# A minibinder against a low molecular weight protein-tyrosine-phosphatase

The target was a low molecular weight protein-tyrosine-phosphatase from Bacillota.

Target sequence: MNVLFVCTGNTCRSPMAQYFFNKIVEEKGLPHEALSVGLFAFDGDPASENAVIAMQEEGIDLSPHKATRIFAEITQQADLILTMGKGHKEALLQLYPELENKVYTLKEYVGEEGDVADPFGGDIEVYRQTAQELKELIQKLIARLEKEGAENGEDSHRG

Starting binder sequence: QFRELFSHMSDEGQVEFIILFYELYPEVRKRLGKKHHHHHHSHHSEEEIFDELFMRALLEYFRRQ

Here is the predicted structure of the unmutated complex.
Amino acid sequence: MNVLFVCTGNTCRSPMAQYFFNKIVEEKGLPHEALSVGLFAFDGDPASENAVIAMQEEGIDLSPHKATRIFAEITQQADLILTMGKGHKEALLQLYPELENKVYTLKEYVGEEGDVADPFGGDIEVYRQTAQELKELIQKLIARLEKEGAENGEDSHRG
Amino acid sequence: QFRELFSHMSDEGQVEFIILFYELYPEVRKRLGKKHHHHHHSHHSEEEIFDELFMRALLEYFRRQ
């Protein structure tokens, strides 16, 4: 399964989600991969310094990440698109209405309310909190993907 | 300056702006990283062009308010 994480700038939240996801699926030997983009990214921007620091404390080297602005082909390649917030989901579906059956917020997909807040402007402690929240959400996401692959498959999307 | 103004907009305002931006410049959402970029005279990089389009769209957004 190809998963696409989406935020605004692709310098913090969505690359953190991508790197947590890819580390865990590799450790578990699961046949999944994640990429990430920003709805309003500046191509080639590095991840924010505080995001790199926070992820390094989790044992993940985020420093190779380069921001990618969203484009049509990458949305078509994704099997599942997970946005950091409801606003991102709304904007994405206005740009690409054909994606409605594979776009969710990350939190709604794992049965939680609210958005993953933008840490922009915060200190390192805000970025640590964001990294911890994303780690927990990604663990729940992967648990859901494992369960659906074993028991329910794709039936949740037929209703 | 313009990036800071954008980042302080409400979530609803940011969504409205993003939609307007891609309506004004739909070609930007295509991947321009095609192998045949001719940047031999890189006076205007793709990101410098994006920054200019961002500024113009933000001014247009606020003009419509």
């Amino acid at each position: 399964m190809n998963v696409l994480f989406v935020c605004t700038g692709n310098t913090c939240r969505s690359p953190m989600a991508q790197y947590f996801f890819n580390k865990i699926v590799e450790e578990k030997g699961l046949p999944h991969e994640a990429l990430s983009v920003g709805l309003f990214a500046f191509d080639g921007d590095p991840a924010s310094e505080n995001a790199v620091i926070a992820m390094q404390e989790e044992g993940i080297d985020l420093s190779p990440h380069k921001a990618t602005r969203i484009f049509a082909e990458i949305t078509q390649q994704a099997d599942l698109i997970l946005t950091m917030g409801k606003g991102h989901k709304e904007a994405l579906l206005q740009l690409y209405p054909e994606l409605e059956n594979k776009v969710y917020t990350l939190k709604e997909y794992v049965g939680e309310e609210g958005d993953v807040a933008d840490p922009f402007g915060g200190d390192i402690e805000v970025y640590r909190q964001t990294a911890q929240e994303l780690k927990e959400l990604i663990q729940k996401l992967i648990a859901r993907l494992e369960k659906e692959g074993a028991e329910n498959g794709e039936d949740s999307h037929r209703g | 300056q313009f990036r800071e103004l954008f980042s302080h907009m409400s979530d609803e305002g940011q969504v409205e702006f993003i939609i307007l931006f891609y309506e004004l410049y739909p070609e930007v959402r295509k991947r321009l990283g095609k192998k045949h970029h001719h940047h031999h005279h890189s006076h205007h990089s793709e990101e410098e062009i994006f920054d200019e389009l961002f500024m113009r769209a933000l001014l247009e957004y606020f003009r419509r308010q």

All structures and binding outcomes described here were computational predictions, and none was checked by experiment.

## Binder helix 3 and target Phe71

The predicted effect of Arg31→Glu on binding was essentially nil. In the parent sequence, Arg31 of binder helix 3 lay against target Phe71, whereas glutamate made no lasting contact. Losing that contact and reversing the charge made little difference, so the arginine probably contributed little.

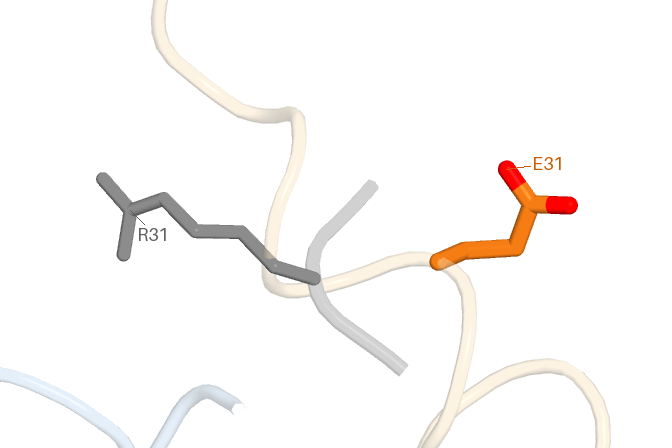
Arg31→Glu, with the old binder overlaid on the new pose and no target residue near enough to draw; close-ups show old side chains in gray, new ones in orange and target residues in blue. These views use one predicted model apiece and draw its polar contacts as dashes; the text follows the consensus of the predictions, so the two can differ.

With Arg31→Met, the story was one of about the same modelled binding. Methionine could in principle have offered target Phe71 a flexible, nonpolar partner, but it too failed to keep the contact. The parent sequence retained Arg31.

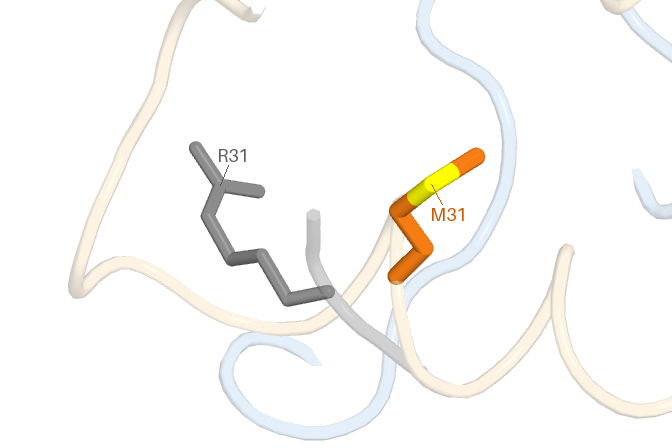
Arg31→Met, with the old binder overlaid on the new pose and no target residue within drawing range.

## Binder helices 2 and 4 around target Phe40 and Gln94

Once Phe17→Met/Phe50→His was in the sequence, predicted affinity was far lower. Binder Phe17, in helix 2, had rested on target Phe40, while Phe50, in helix 4, had met target Phe40, Phe42 and Arg69. The mutant could not be placed reliably on the target. Exchanging one ring for a flexible chain and the other for a smaller, more polar ring plausibly disrupted an aromatic cluster, though neither substitution could be blamed individually.

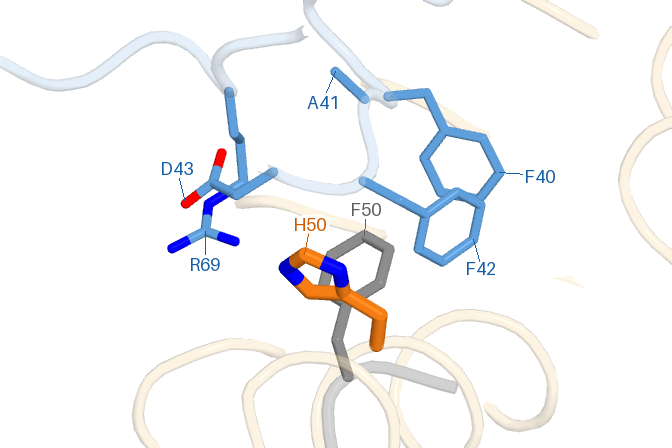
Phe50→His beside target Phe40, Ala41, Phe42, Asp43 and Arg69.

Tyr22→Asn had a favorable effect on computed binding. Tyr22, in binder helix 2, had hydrogen-bonded to the backbone of target Leu39 and leaned on Leu95; asparagine hydrogen-bonded to target Gln94 instead. Binder Ile19 gained contact with target Glu90 and a backbone hydrogen bond to Gln94, and binder Lys35 reached target Phe71. Meanwhile, binder Arg29 lost its hydrogen bond to the backbone of target Leu95, and binder Arg31 left Phe71.

The compact amide may have let helix 2 settle more snugly against the target helix carrying Glu90 and Gln94. This mutant became the parent sequence.

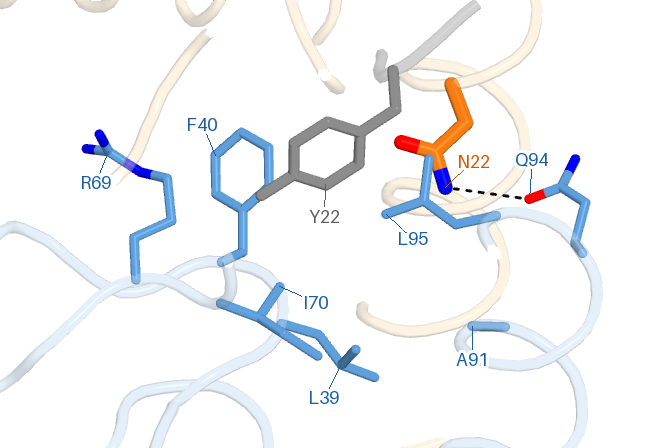
Tyr22→Asn among target Leu39, Phe40, Arg69, Ile70, Ala91, Gln94 and Leu95.

For Phe17→Lys, the upshot was much weaker predicted binding. The binder's ring had sat against target Phe40, and with lysine no dependable arrangement of the complex emerged. This single substitution showed that position 17 mattered in its own right. A charged, flexible chain was presumably a poor replacement for a broad nonpolar face, whether in meeting the target or in holding the binder's helices together.

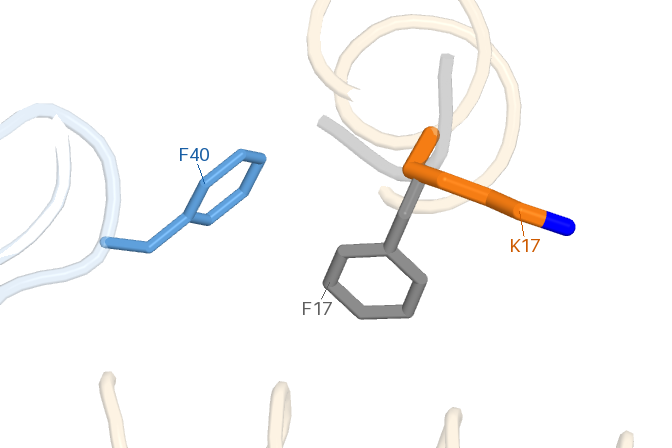
Phe17→Lys next to target Phe40.

With Asp51→Tyr in place, modelled affinity was higher. Asp51, in binder helix 4, had no persistent partner on the target, but tyrosine lay against target Phe42. Replacing a short carboxylate with a ring probably extended the aromatic cluster and covered more of that phenylalanine. The parent sequence now carried both Asn22 and Tyr51.

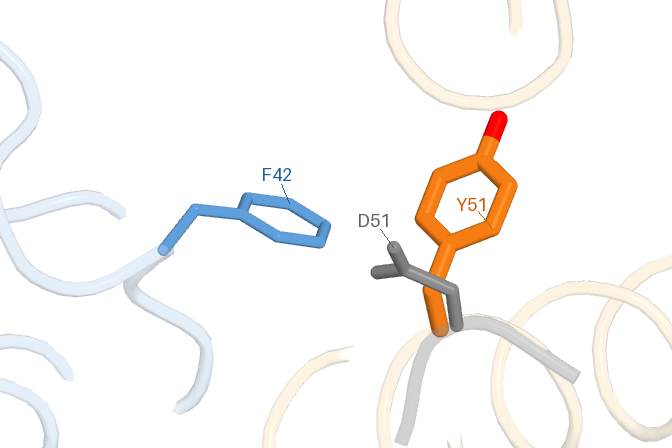
Asp51→Tyr next to target Phe42.

Asn22→Thr/Lys34→Met came out as strongly unfavorable for predicted binding. Binder Asn22 had supplied a hydrogen bond to target Gln94, while Lys34, in helix 3, had only grazed target Phe71 and Glu73. The mutant's position on the target was too uncertain to assign new contacts. Threonine is polar, but it is shorter than asparagine and branched near the backbone, so it may have been unable to preserve that bond. A cost from Met34 could not be excluded.

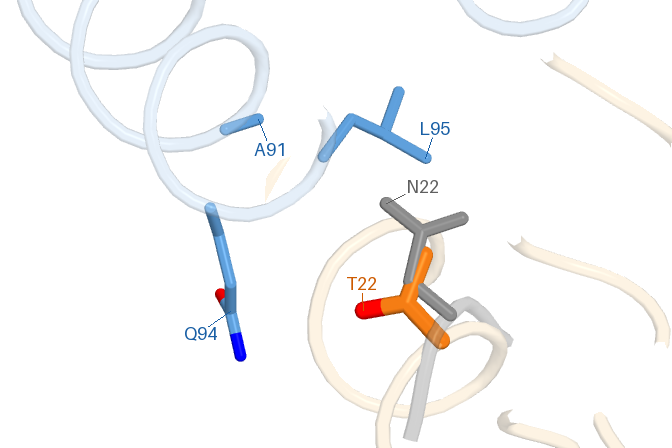
Asn22→Thr near target Ala91, Gln94 and Leu95.

## Binder helix 1 and the start of helix 2

The Ser7→Gln mutant was expected to bind about as well as the parent sequence. Ser7, in binder helix 1, touched target Phe120, and so did glutamine. The longer side chain found no additional partner, which suggested that extra reach was of little use here. Ser7 stayed.

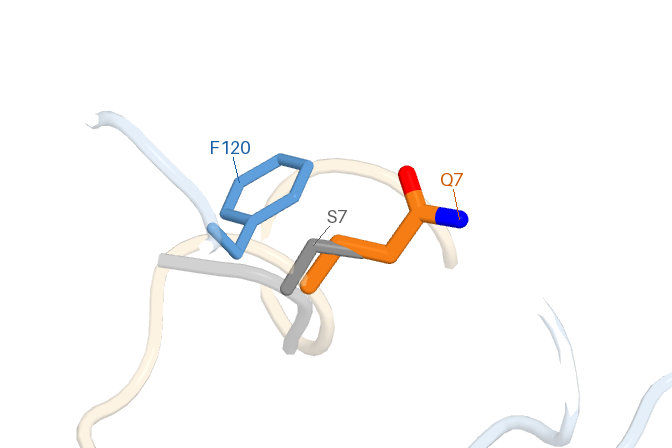
Ser7→Gln beside target Phe120.

After Asp11→Glu was introduced, predicted affinity was essentially unchanged. At the start of binder helix 2, either acid formed a salt bridge with target Arg13 while sitting near the similarly charged target Asp118. Glutamate added a hydrogen bond to target His88, but binder Gln14 lost contact with target Thr8. The gain and loss may have cancelled, a reminder that a new hydrogen bond need not improve the whole interface. Asp11 was kept.

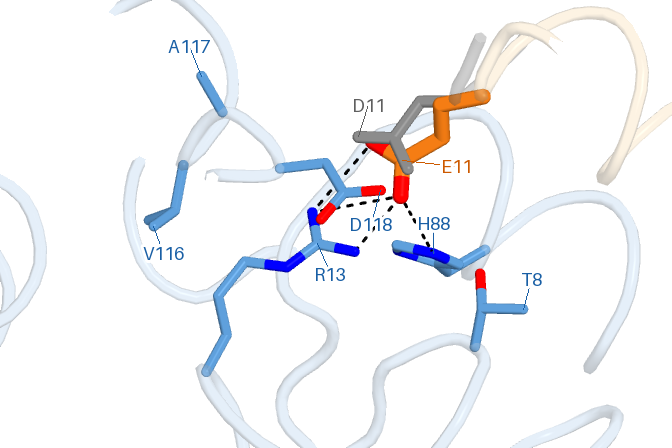
Asp11→Glu among target Thr8, Arg13, His88, Val116, Ala117 and Asp118.

## Binder helix 4 and the target loop from Phe40 to Asp43

The effect of Ser7→Ala/Phe54→Leu on modelled binding was severely unfavorable. Alanine preserved the binder's contact with target Phe120. In helix 4, however, Phe54 had spanned target Phe40 and Phe42, and leucine reached only Phe40. Binder Phe50 also lost Phe40, and binder Glu47 moved away from target Arg69 and Asp43, although binder Phe2 picked up Phe40. The losses pointed toward position 54, but this pair alone could not establish that.

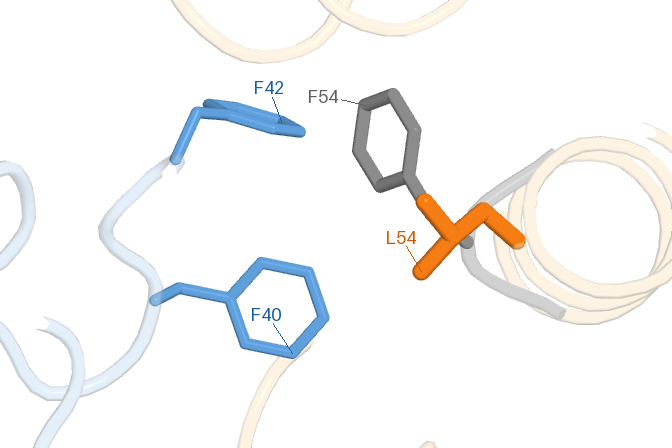
Phe54→Leu, from the double mutant, beside target Phe40 and Phe42.

For Phe54→Leu on its own, the answer was far poorer predicted binding. Leucine again met target Phe40 without reaching Phe42, and binder Phe50 and Glu47 lost the same contacts as before. Binder Phe2 now touched both target phenylalanines, which did not make up the loss. Leu54 was therefore sufficient to explain the double mutant's decline. Being hydrophobic was apparently not enough: the larger, flat ring seemed necessary to seat helix 4 against this loop.

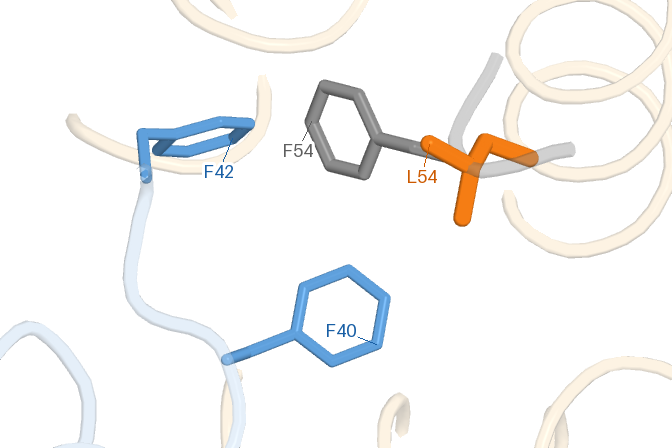
The single substitution Phe54→Leu beside target Phe40 and Phe42.

Once Ile49→Val was made, computed affinity stayed about level. Although position 49 adjoined Phe50 in binder helix 4, neither isoleucine nor valine engaged the target consistently. Trimming a carbon from a side chain outside the interface evidently mattered little, and the parent sequence kept Ile49.

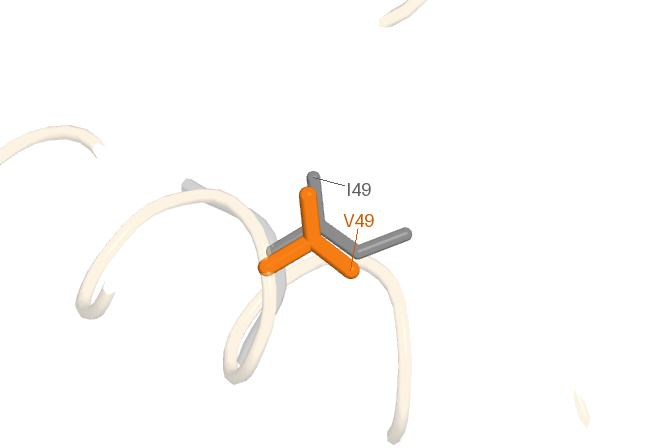
Ile49→Val, with no target residue close enough to be shown.

Ser7→Ala/Glu47→Gly was roughly neutral for predicted binding. Binder Ala7 still met target Phe120. Binder Glu47 had formed a salt bridge with target Arg69 but also lay near the negative target Asp43, and glycine gave up both interactions. Removing an attraction together with a repulsion may have left the balance intact. The result also suggested that the lost salt bridge was not the main problem in the Leu54 mutants. Neither substitution was carried forward.

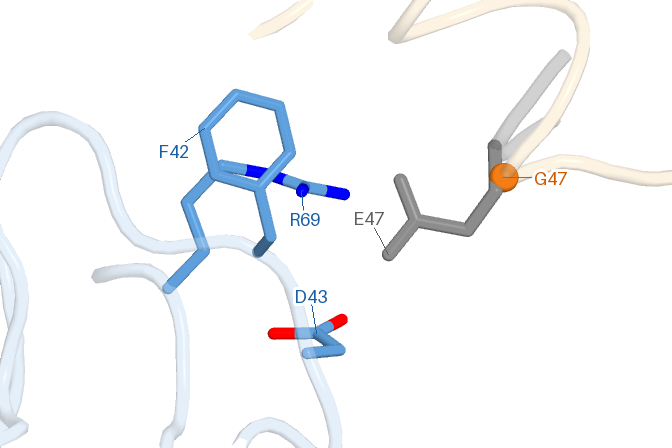
Glu47→Gly near target Phe42, Asp43 and Arg69.

The verdict on Phe21→Leu/Phe54→Ile was much worse modelled binding. Binder Phe21, in helix 2, had pressed against target Phe40, and binder Phe54 against both Phe40 and Phe42. With two smaller aliphatic side chains in their place, the prediction gave no trustworthy complex. This fitted the apparent need for a ring at position 54, but left the separate importance of Phe21 unresolved.

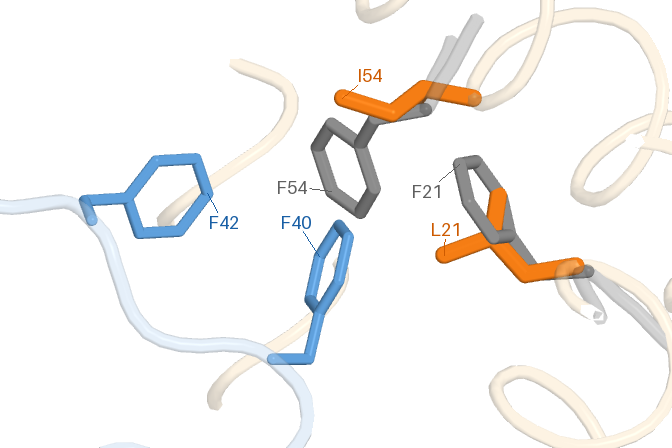
Phe21→Leu/Phe54→Ile around target Phe40 and Phe42.

## The end of binder helix 2 and helix 3

With Asn22→Phe in the sequence, predicted affinity fell sharply. The binder traded its hydrogen bond from Asn22 to target Gln94 for a nonpolar contact with Leu95. Binder Ile19 lost its contact with target Glu90 and its backbone bond to Gln94, and binder Arg29 lost a hydrogen bond that it had been making to the backbone of target Leu39.

Phenylalanine probably combined the bulk of the original tyrosine with an inability to make its side-chain hydrogen bond. Taken together, the variants suggested that position 22 needed a polar group able to reach a partner, preferably without a large ring.

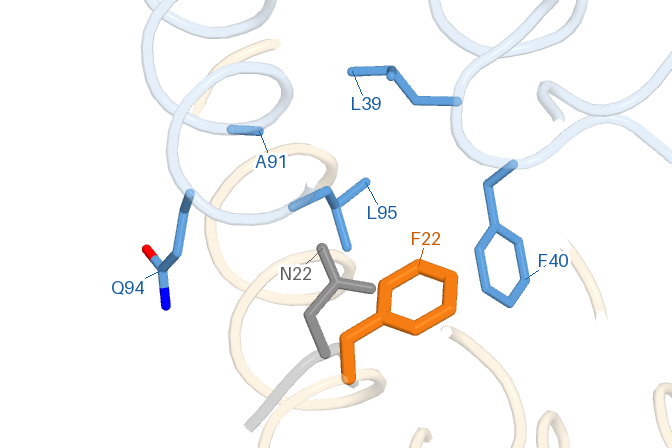
Asn22→Phe among target Leu39, Phe40, Ala91, Gln94 and Leu95.

Phe21→Met/Lys34→Tyr had a heavily unfavorable effect on computed binding. It removed the binder's Phe21 ring from target Phe40 and put a bulky side chain where Lys34 had skimmed target Phe71 and Glu73. No convincing placement resulted. Loss of the ring was a plausible cause, but both mutants that replaced Lys34 had fared badly, as had both that replaced Phe21, and neither position was ever changed alone.

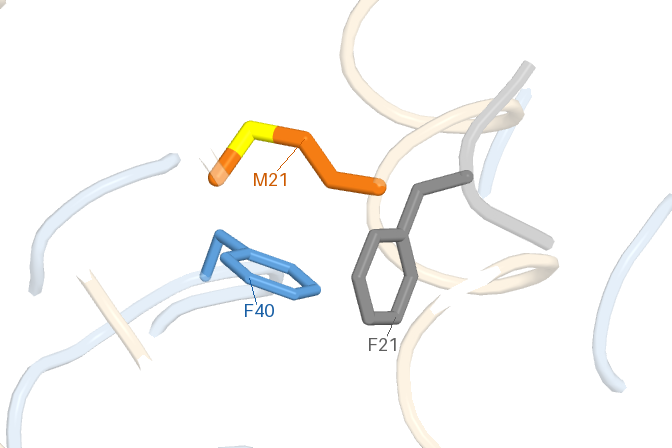
Phe21→Met next to target Phe40.

As for Leu32→Gln/Lys35→Arg, it was predicted to bind the target better. In binder helix 3, Leu32 had made no regular contact, whereas glutamine lightly brushed target Arg69, Ile70, Phe71 and Tyr96. Binder Lys35 had by then only a glancing contact with target Phe71 and Glu73; arginine formed a salt bridge with target Asp43, though it also approached the positive target Arg69.

The new ion pair may have outweighed that repulsion, and glutamine may have suited the partly polar rim better than leucine. Their contributions could not be separated, and both were carried forward.

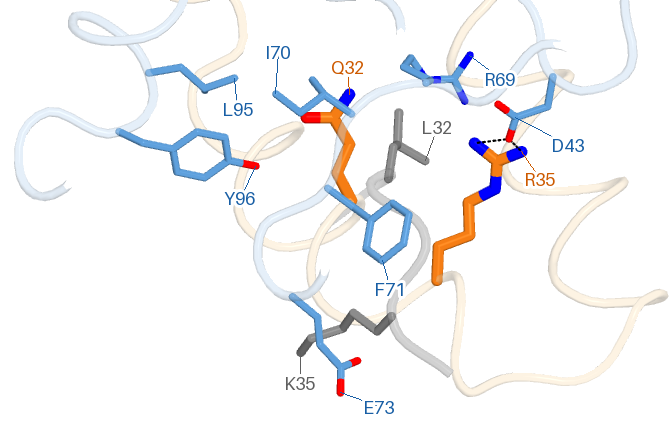
Leu32→Gln/Lys35→Arg near target Asp43, Arg69, Ile70, Phe71, Glu73, Leu95 and Tyr96.

## The whole interface

The best design overall combined Tyr22→Asn/Leu32→Gln/Lys35→Arg/Asp51→Tyr. Its interface was modelled with confidence, and it was predicted to bind far better than the starting binder.

Final binder sequence: QFRELFSHMSDEGQVEFIILFNELYPEVRKRQGKRHHHHHHSHHSEEEIFYELFMRALLEYFRRQ

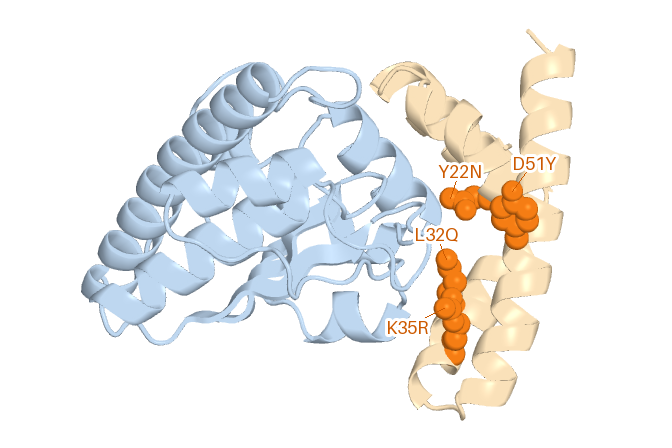
The final complex, with the target in pale blue, the binder in pale orange and side chains that differ from the start as orange spheres.

Above all, the predictions favored aromatic side chains around target Phe40 and Phe42. Binder Phe6, Phe17, Phe21, Phe50 and Phe54 surrounded Phe40, helped by Ile18, while Phe50, Tyr51, Phe54 and Arg3 covered Phe42. Single substitutions supported rings at positions 17, 51 and 54; the case for 21 and 50 rested on contacts and double mutants.

Along the target helix from Gly87 to Leu95, the predictions favored a compact, hydrogen-bonding asparagine at binder position 22, alongside nonpolar Val15 and Ile19. Around the edges, the best design paired binder Arg3 with target Asp45, an acid at binder position 11 with target Arg13, and binder Arg35 with target Asp43, the last introduced together with Gln32. Binder positions 7, 31, 47 and 49 appeared tolerant of the substitutions tried.

The changes to avoid, according to the predictions, were smaller or charged replacements for the central phenylalanines and a large, purely nonpolar ring at position 22. Replacing Lys34 also called for caution, since its role was never isolated.